A binder for this site had to cover exposed hydrophobic side chains on a largely helical surface while also accommodating the charged and polar groups among them, which are costly to bury without a partner. The target was the replication-associated protein G2P C-terminal domain-containing protein from Pseudomonadaceae, possibly a single domain of it, and the binder was a helical minibinder of 89 residues. Every structure and binding effect described here was predicted by computation, not measured.

The target sequence: MAFHPFLSIDERMPISLLEIHQRLISDGIVSSEASANATLVYAVKWMEGFPLDFAKSAVKVNRARLRKLGIDIAKPYGGQISPSSQRC

The starting binder: SARSPEEVMSRLSPTARRLLLFLIRMARRSLRRGNRRRAYRYMKVAMRLAREEGVEFSDRVWERMVRKYGGGPLSAEAKAEDEAEEAAQ

Predicted complex (target, then binder):
Amino acid sequence: MAFHPFLSIDERMPISLLEIHQRLISDGIVSSEASANATLVYAVKWMEGFPLDFAKSAVKVNRARLRKLGIDIAKPYGGQISPSSQRC
Amino acid sequence: SARSPEEVMSRLSPTARRLLLFLIRMARRSLRRGNRRRAYRYMKVAMRLAREEGVEFSDRVWERMVRKYGGGPLSAEAKAEDEAEEAAQ
Repeated sequence: MAFHPFLSIDERMPISLLEIHQRLISDGIVSSEASANATLVYAVKWMEGFPLDFAKSAVKVNRARLRKLGIDIAKPYGGQISPSSQRC
Repeated sequence: SARSPEEVMSRLSPTARRLLLFLIRMARRSLRRGNRRRAYRYMKVAMRLAREEGVEFSDRVWERMVRKYGGGPLSAEAKAEDEAEEAAQ
């Protein structure tokens, strides 16, 4: 039996920071772990409410990378990133 | 549950450990620049990463991780300031 009572009824599953990191590399969005780390900083900033200045080119570049995963840091954060998928 | 910071690190996958250490580096950088609140927030994200990767540990072990890897104790004032600013939004 594989029932998992923790699945939300609305079926939206947040993506984890680790999954974002892995997909940035595996989907070819960045070419190195260092670039993946740099992009992940912007996801963390968004999650934690750090100021983001969208006039800066570095912010625009990293926004574009995250958008390829369906994450737009220019929109209000609403819980789109969670610690991880369920272990089960 | 993990009884020490070293045990927390040993229970993480290699990729999760490298990401955790990167977050700790960001916290240390923030401390060197005098931004204790930002350092606290990076360490908070690091804790979430470790717990969600399935590593169990007490708040006491976490406080030791913050002291060992965060460049000294992160102050209760920094935590309170972050929480007060969050509540004001």

Each variant was made from the best design so far, called the reference, and compared with it. All replacements were in the binder, and the starting design was the initial reference.

R48Q changed an arginine on the binder's helix 3 that lay against target Met47 and formed a salt bridge with target Glu48. The modelled interface deteriorated, and the variant could not be placed on the target with confidence. Glutamine is polar but shorter and uncharged, so loss of the ion pair was a likely cause.

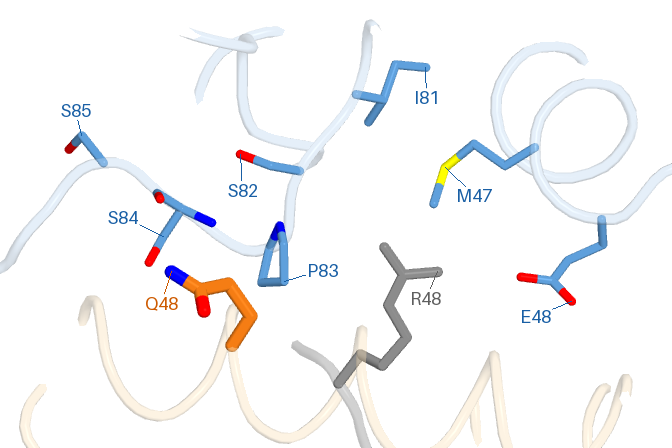
R48Q is laid onto the reference pose near target Met47, Glu48 and Pro83, with the old side chain gray, the new one orange and target residues blue. Here and below, any dashes link polar atoms that lie close in one sampled model; the text counts only contacts that most of the models share.

F22L+R48A removed the same arginine along with Phe22 on helix 2, whose ring rested on target Asn37. By the model, this variant was far less likely to bind, and no reliable arrangement of the complex emerged. Both replacements shrank contacting side chains, but their shares of the damage could not be separated.

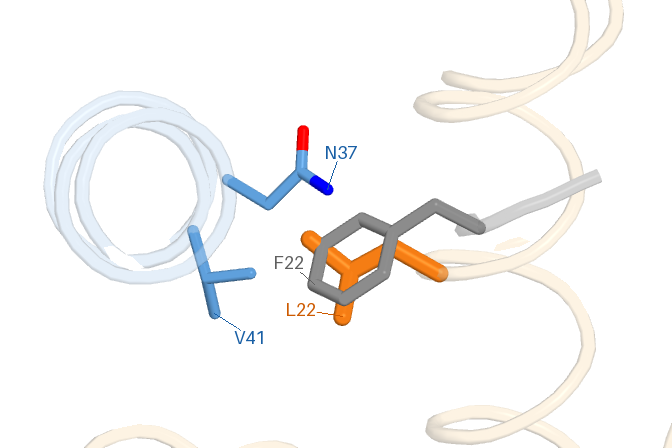
F22L is shown beside target Asn37 and Val41.

Y42F+V45H altered two helix 3 residues: Tyr42, which grazed target Val41, and Val45, which sat against target Val44. The modelled interface deteriorated, leaving the binder's position uncertain. A larger, polar histidine may have suited the valine-to-valine contact poorly, although the missing tyrosine hydroxyl could also have mattered.

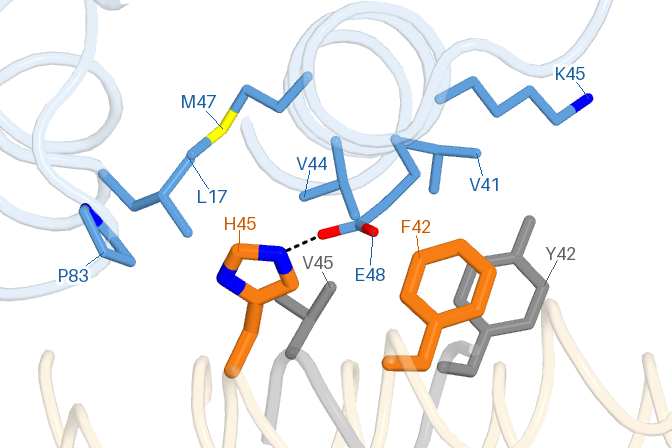
Y42F+V45H is shown with target Val41, Val44 and their neighbors.

R48M put methionine in place of the arginine that met target Met47 and Glu48. The variant was less likely to bind, by the model, and had no dependable pose. Methionine can imitate the hydrocarbon stem of arginine but not its charged tip, which suggested that nonpolar contact alone was insufficient here.

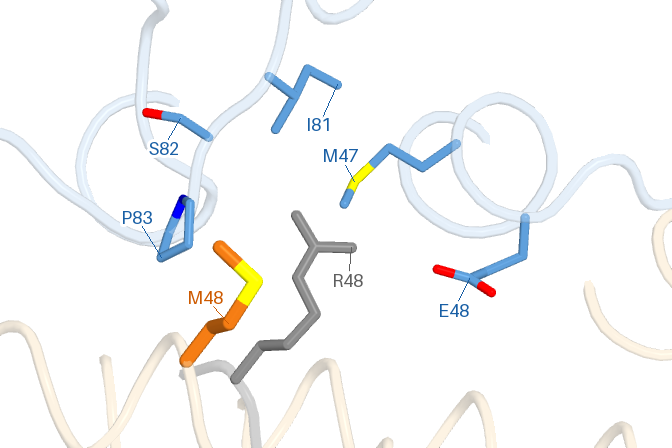
R48M is laid onto the reference pose near target Met47, Glu48 and Pro83.

R38Y replaced an arginine earlier in helix 3 that had no consistent contact with the target. The modelled interface deteriorated sharply, and the tyrosine's contacts could not be assigned. The contacts of the reference offered no explanation for so large a loss.

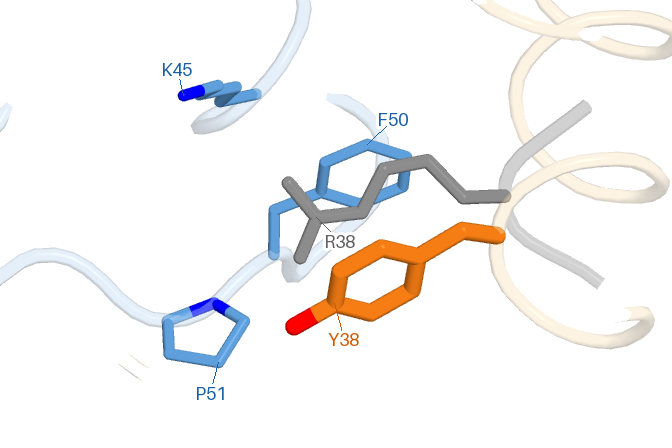
R38Y is shown with target Lys45, Phe50 and Pro51.

R38F gave that same unengaged position an aromatic ring without the hydroxyl. Binding became less likely, by the model, though the drop was smaller than with tyrosine. The complex was again poorly defined, so the hydroxyl was probably not the whole problem.

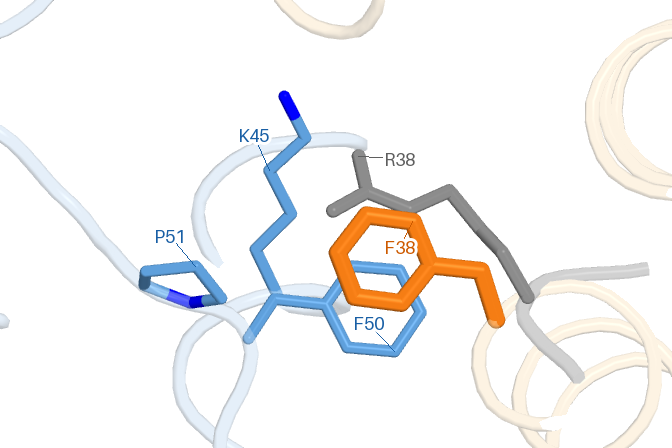
R38F appears near target Lys45, Phe50 and Pro51.

With R38L, the partnerless arginine gave way to a branched aliphatic side chain. The modelled interface deteriorated, and no trustworthy placement was found. All three replacements had exchanged a positive charge for hydrophobic surface, so Arg38 may have contributed through long-range electrostatics or the binder's own fold.

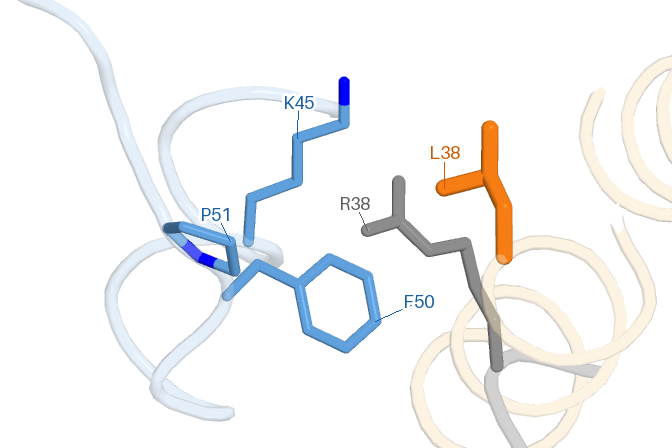
R38L is drawn alongside target Lys45, Phe50 and Pro51.

F22W enlarged the helix 2 ring that lay on target Asn37. The modelled interface improved greatly. Trp22 kept the contact with Asn37, and new contacts appeared along helix 3: binder Tyr40 with target Phe50, binder Tyr42 with target Val41, and binder Leu49 with target Leu18. The broader indole probably covered the target helix more fully and helped seat the rest of the binder. This variant became the reference.

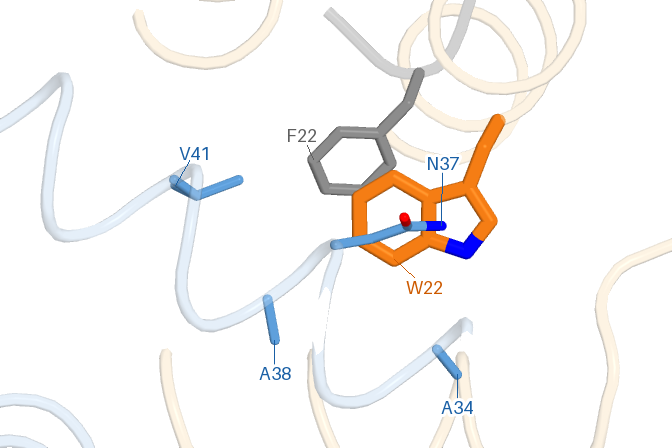
F22W is shown with target Ala34, Asn37, Ala38 and Val41.

L19R+R48L exchanged residue types between two helices. In the new reference, Leu19 touched target His21, Asn37 and Leu40, while Arg48 ran along target Val44 and Met47 and paired with Glu48. By the model, the variant was much less likely to bind, and its pose was unresolved. Putting a charge into a partly nonpolar patch and removing one from a salt bridge could each have been costly.

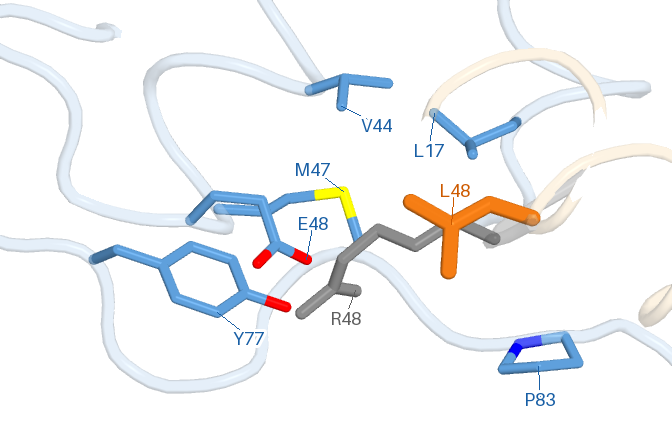
R48L is shown among target Leu17, Val44, Met47 and Glu48.

R18M+E81R involved Arg18 on helix 2, which formed a salt bridge with target Glu33, and Glu81 on helix 5, which hydrogen-bonded to target Ser35 and touched Ala38. A large deterioration of the modelled interface followed, with no credible docking geometry. The lost ion pair and the charge reversal were both plausible causes, but neither was tested alone.

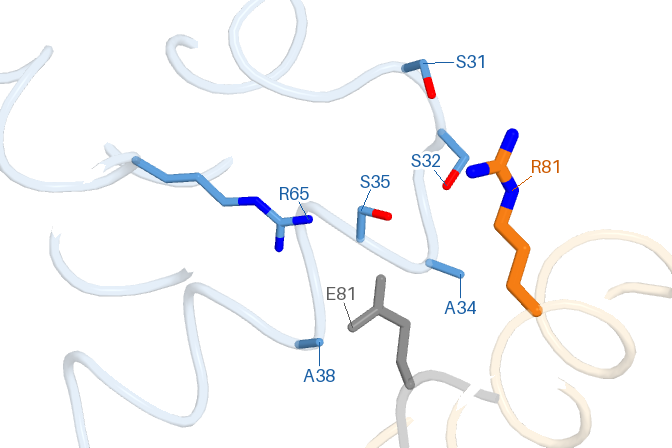
E81R is laid onto the reference pose near target Ser32, Ser35, Ala38 and Arg65.

E85Y+Q89D changed the binder's C-terminal end. Glu85 on helix 5 leaned on target Tyr42 and paired with target Lys45, which the terminal Gln89 only brushed. The modelled interface was essentially unchanged in quality. Tyr85 contacted target Val41, Tyr42 and Lys45, and Asp89 took over the salt bridge, while binder Glu81 lost its close fit against target Ser35. Gains and losses apparently cancelled, and the pair was not carried forward.

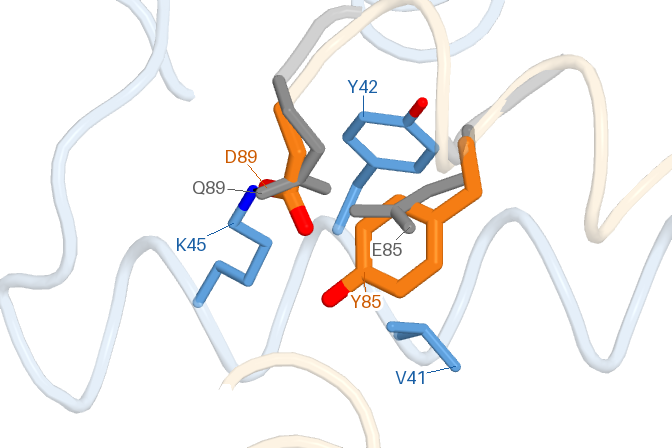
E85Y+Q89D is shown with target Val41, Tyr42 and Lys45.

E52R reversed the charge of a helix 3 glutamate that nestled against target Ser16 and Leu17, hydrogen-bonding to the serine and to the leucine's backbone. The modelled interface deteriorated severely. Arg52 merely skimmed target Ser16 and Ser84, and binder Tyr40 lost target Phe50. Leu17 lies at the start of a target helix, where exposed backbone amides welcome a carboxylate, and arginine, itself a hydrogen-bond donor, presumably could not fill that role.

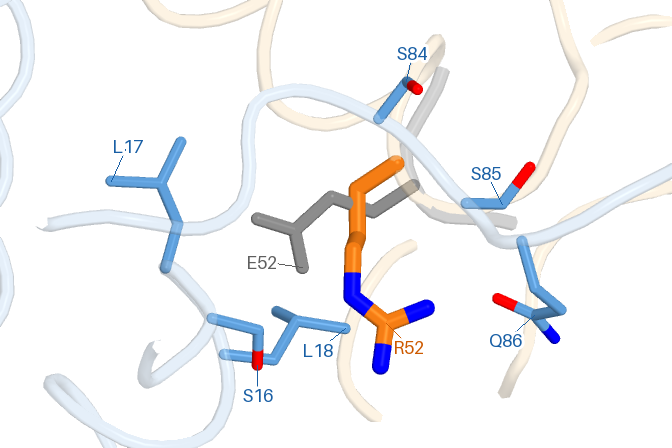
E52R is shown near target Ser16, Leu17, Leu18 and Ser84.

R41A+E52F replaced that hydrogen-bonding glutamate together with Arg41 on helix 3, which touched target Phe50 but sat close to the like charge of target Lys45. The variant was less likely to bind, by the model. Ala41 still reached Phe50, and Phe52 met target Ser16, Leu17, Ser82 and Pro83. However, binder Arg18, Tyr40 and Tyr42 no longer lay against target Glu33, Phe50 and Val41, respectively. Any relief of repulsion seemed too small to offset these losses and the missing hydrogen bonds.

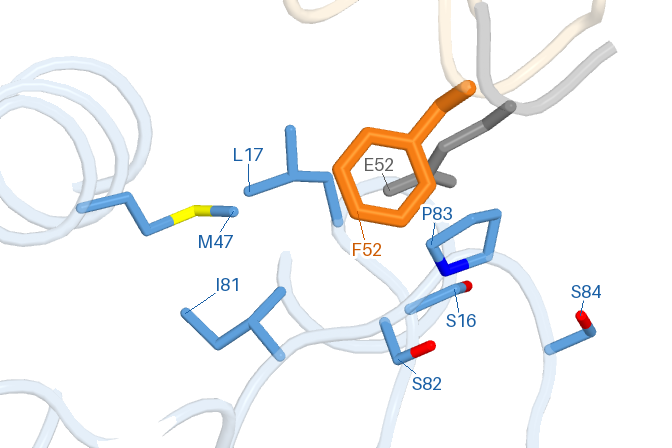
E52F is shown with target Ser16, Leu17, Ser82 and Pro83.

W22Q+E56D replaced the indole on target Asn37 and shortened a loop glutamate with no lasting target contact. The modelled interface deteriorated greatly. Gln22 hardly reached Asn37, Asp56 remained unengaged, and binder Tyr40 parted from target Phe50. Loss of the ring was the more natural explanation, although an effect of the loop replacement could not be excluded.

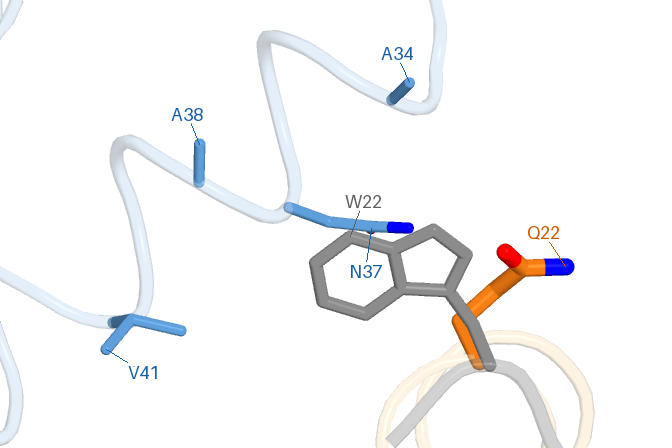
W22Q appears beside target Ala34, Asn37, Ala38 and Val41.

In R18K+W22N, the helix 2 partners of target Glu33 and Asn37 were both replaced. By the model, binding became far less likely. Lys18 retained the salt bridge, and Asn22 touched Asn37 and hydrogen-bonded to its backbone, but the binder shifted. Its Leu23, Met26 and Arg38 picked up target Val44, Val41 and Phe50, respectively, while its Leu19 lost Asn37 and its Tyr40 lost Phe50. A small amide may have been unable to hold the orientation that tryptophan supported, though the lysine could have contributed too.

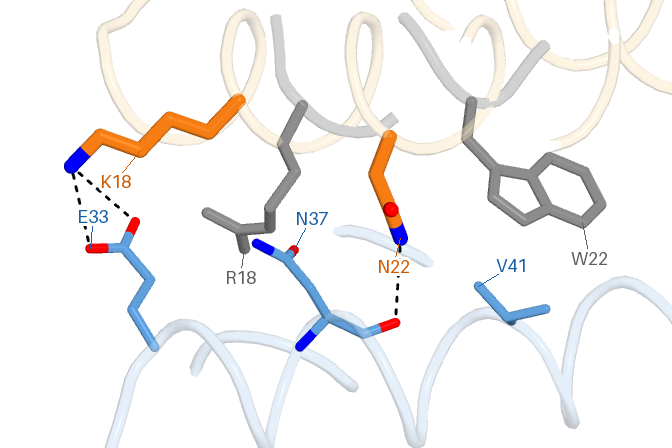
R18K+W22N is shown near target Glu33, Asn37 and Val41, with the old binder laid onto the new pose.

E52F alone replaced the glutamate bonded to target Ser16 and the Leu17 backbone, leaving binder Arg41 in place. The modelled interface deteriorated sharply. Phe52 touched target Ser16, Leu17, Met47 and the stretch from Ser82 to Ser84, and its backbone hydrogen-bonded to target Ser85. Meanwhile, binder Arg18 no longer rested on target Glu33, and binder Tyr40 and Arg41 both left target Phe50. Broad contact apparently could not substitute for the carboxylate's hydrogen bonds. The milder loss with R41A+E52F suggested that Ala41 softened the damage in that setting.

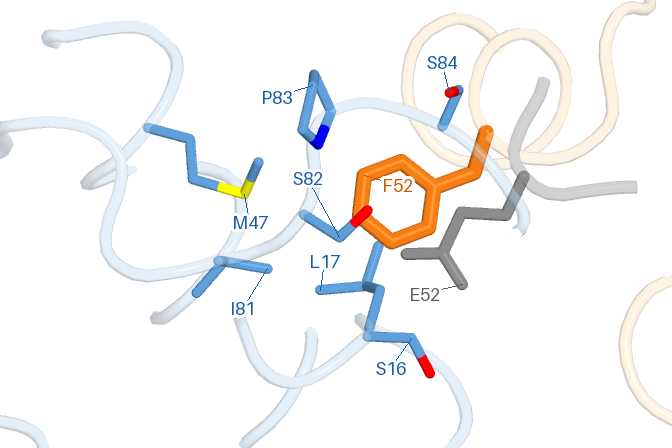
E52F is drawn among target Ser16, Leu17, Met47, Ser82, Pro83 and Ser84.

L19I+L49I exchanged two leucines for their β-branched isomer. Leu19 on helix 2 contacted target His21, Asn37 and Leu40, and Leu49 on helix 3 contacted target Leu18. The modelled interface improved. Ile19 kept only His21, whereas Ile49 reached both Leu17 and Leu18 of the target. Binder Trp22 gained target Ala38, binder Arg48 gained target Leu17, and binder Glu77 hydrogen-bonded to target Ser32. Some close contact was lost, between binder Ala16, Arg48 and Glu81 and target Leu18, Glu48 and Ser35, respectively, but the Arg48 salt bridge survived. Changing shape while preserving hydrophobicity probably let the helices settle more snugly. Neither replacement could be credited alone, and both joined Trp22 in the new reference.

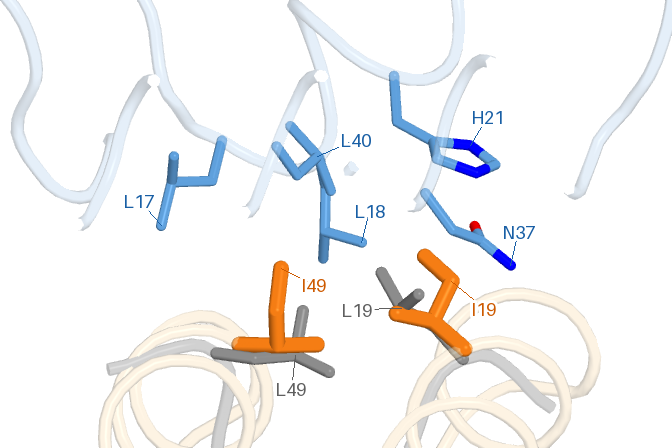
L19I+L49I is shown with target Leu17, Leu18, His21, Asn37 and Leu40.

E52K+A87V changed Glu52, which now hydrogen-bonded to target Ser16 and the backbones of both Leu17 and Leu18, and Ala87 on helix 5, which lightly touched target Lys56. This variant was far less likely to bind, by the model. Neither new side chain held a target contact, and the binder moved, separating its Tyr40 and Tyr42 from target Phe50 and Val41. The result fitted a need for a hydrogen-bond acceptor at position 52, although the valine's effect was not isolated.

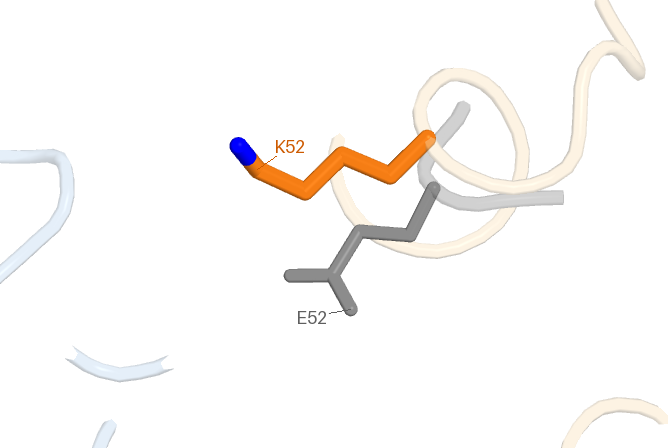
E52K is shown with the old binder laid onto the new pose and no target residue close enough to draw.

I19V+R48Q trimmed the isoleucine against target His21 and replaced the arginine that spanned target Leu17, Val44 and Met47 and paired with Glu48. The modelled interface deteriorated heavily, and the binder could no longer be positioned reliably. R48Q had already been unfavorable in the starting design, so the lost salt bridge was a likely contributor, perhaps compounded by the smaller valine.

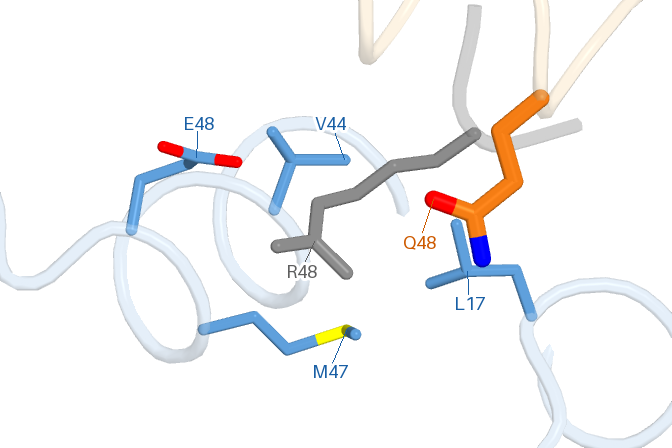
R48Q is shown with target Leu17, Val44, Met47 and Glu48.

The best design overall carried L19I+F22W+L49I. By the model, it was far more likely to bind than the starting design, and its interface was predicted with confidence.

Its sequence: SARSPEEVMSRLSPTARRILLWLIRMARRSLRRGNRRRAYRYMKVAMRIAREEGVEFSDRVWERMVRKYGGGPLSAEAKAEDEAEEAAQ

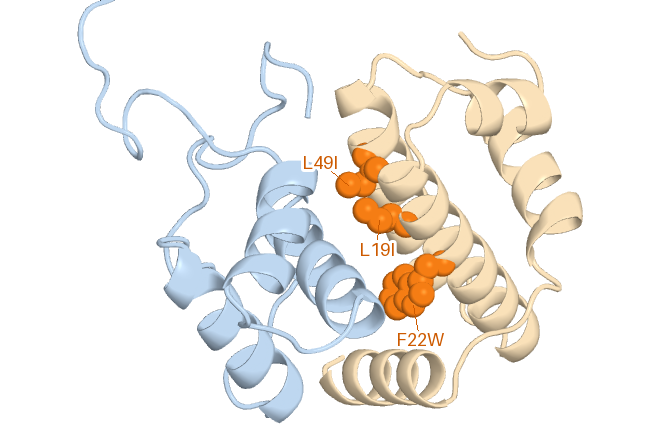
The whole final complex is shown with the target pale blue, the binder pale orange and the side chains that differ from the start as orange spheres.

The predictions favored a binder with a closely fitted hydrophobic center. The clearest preference was for a large aromatic side chain, tryptophan, at binder position 22, over target Asn37 and Ala38. Isoleucines at 19 and 49 were favored as a pair, the first against target His21 and the second against Leu17 and Leu18. Binder Tyr42 and Val45 covered the target's Val41 and Val44 patch, and binder Tyr40 and Arg41 met target Phe50.

Around that center, the predictions favored specific polar partners: glutamate at binder position 52 for target Ser16 and the adjoining backbone amides, and arginine at 48 to cross nonpolar surface and pair with target Glu48. Binder Arg18 against target Glu33 and the glutamates of helix 5 completed the rim, though none was tested alone, and target Lys45 accepted an acidic partner from either position 85 or 89. The predictions argued against positive or aromatic side chains at 52, neutral ones at 48 and, on evidence from paired replacements only, smaller nonaromatic ones at 22. They also disfavored hydrophobic replacements of binder Arg38, even though that residue had no steady hold on the target.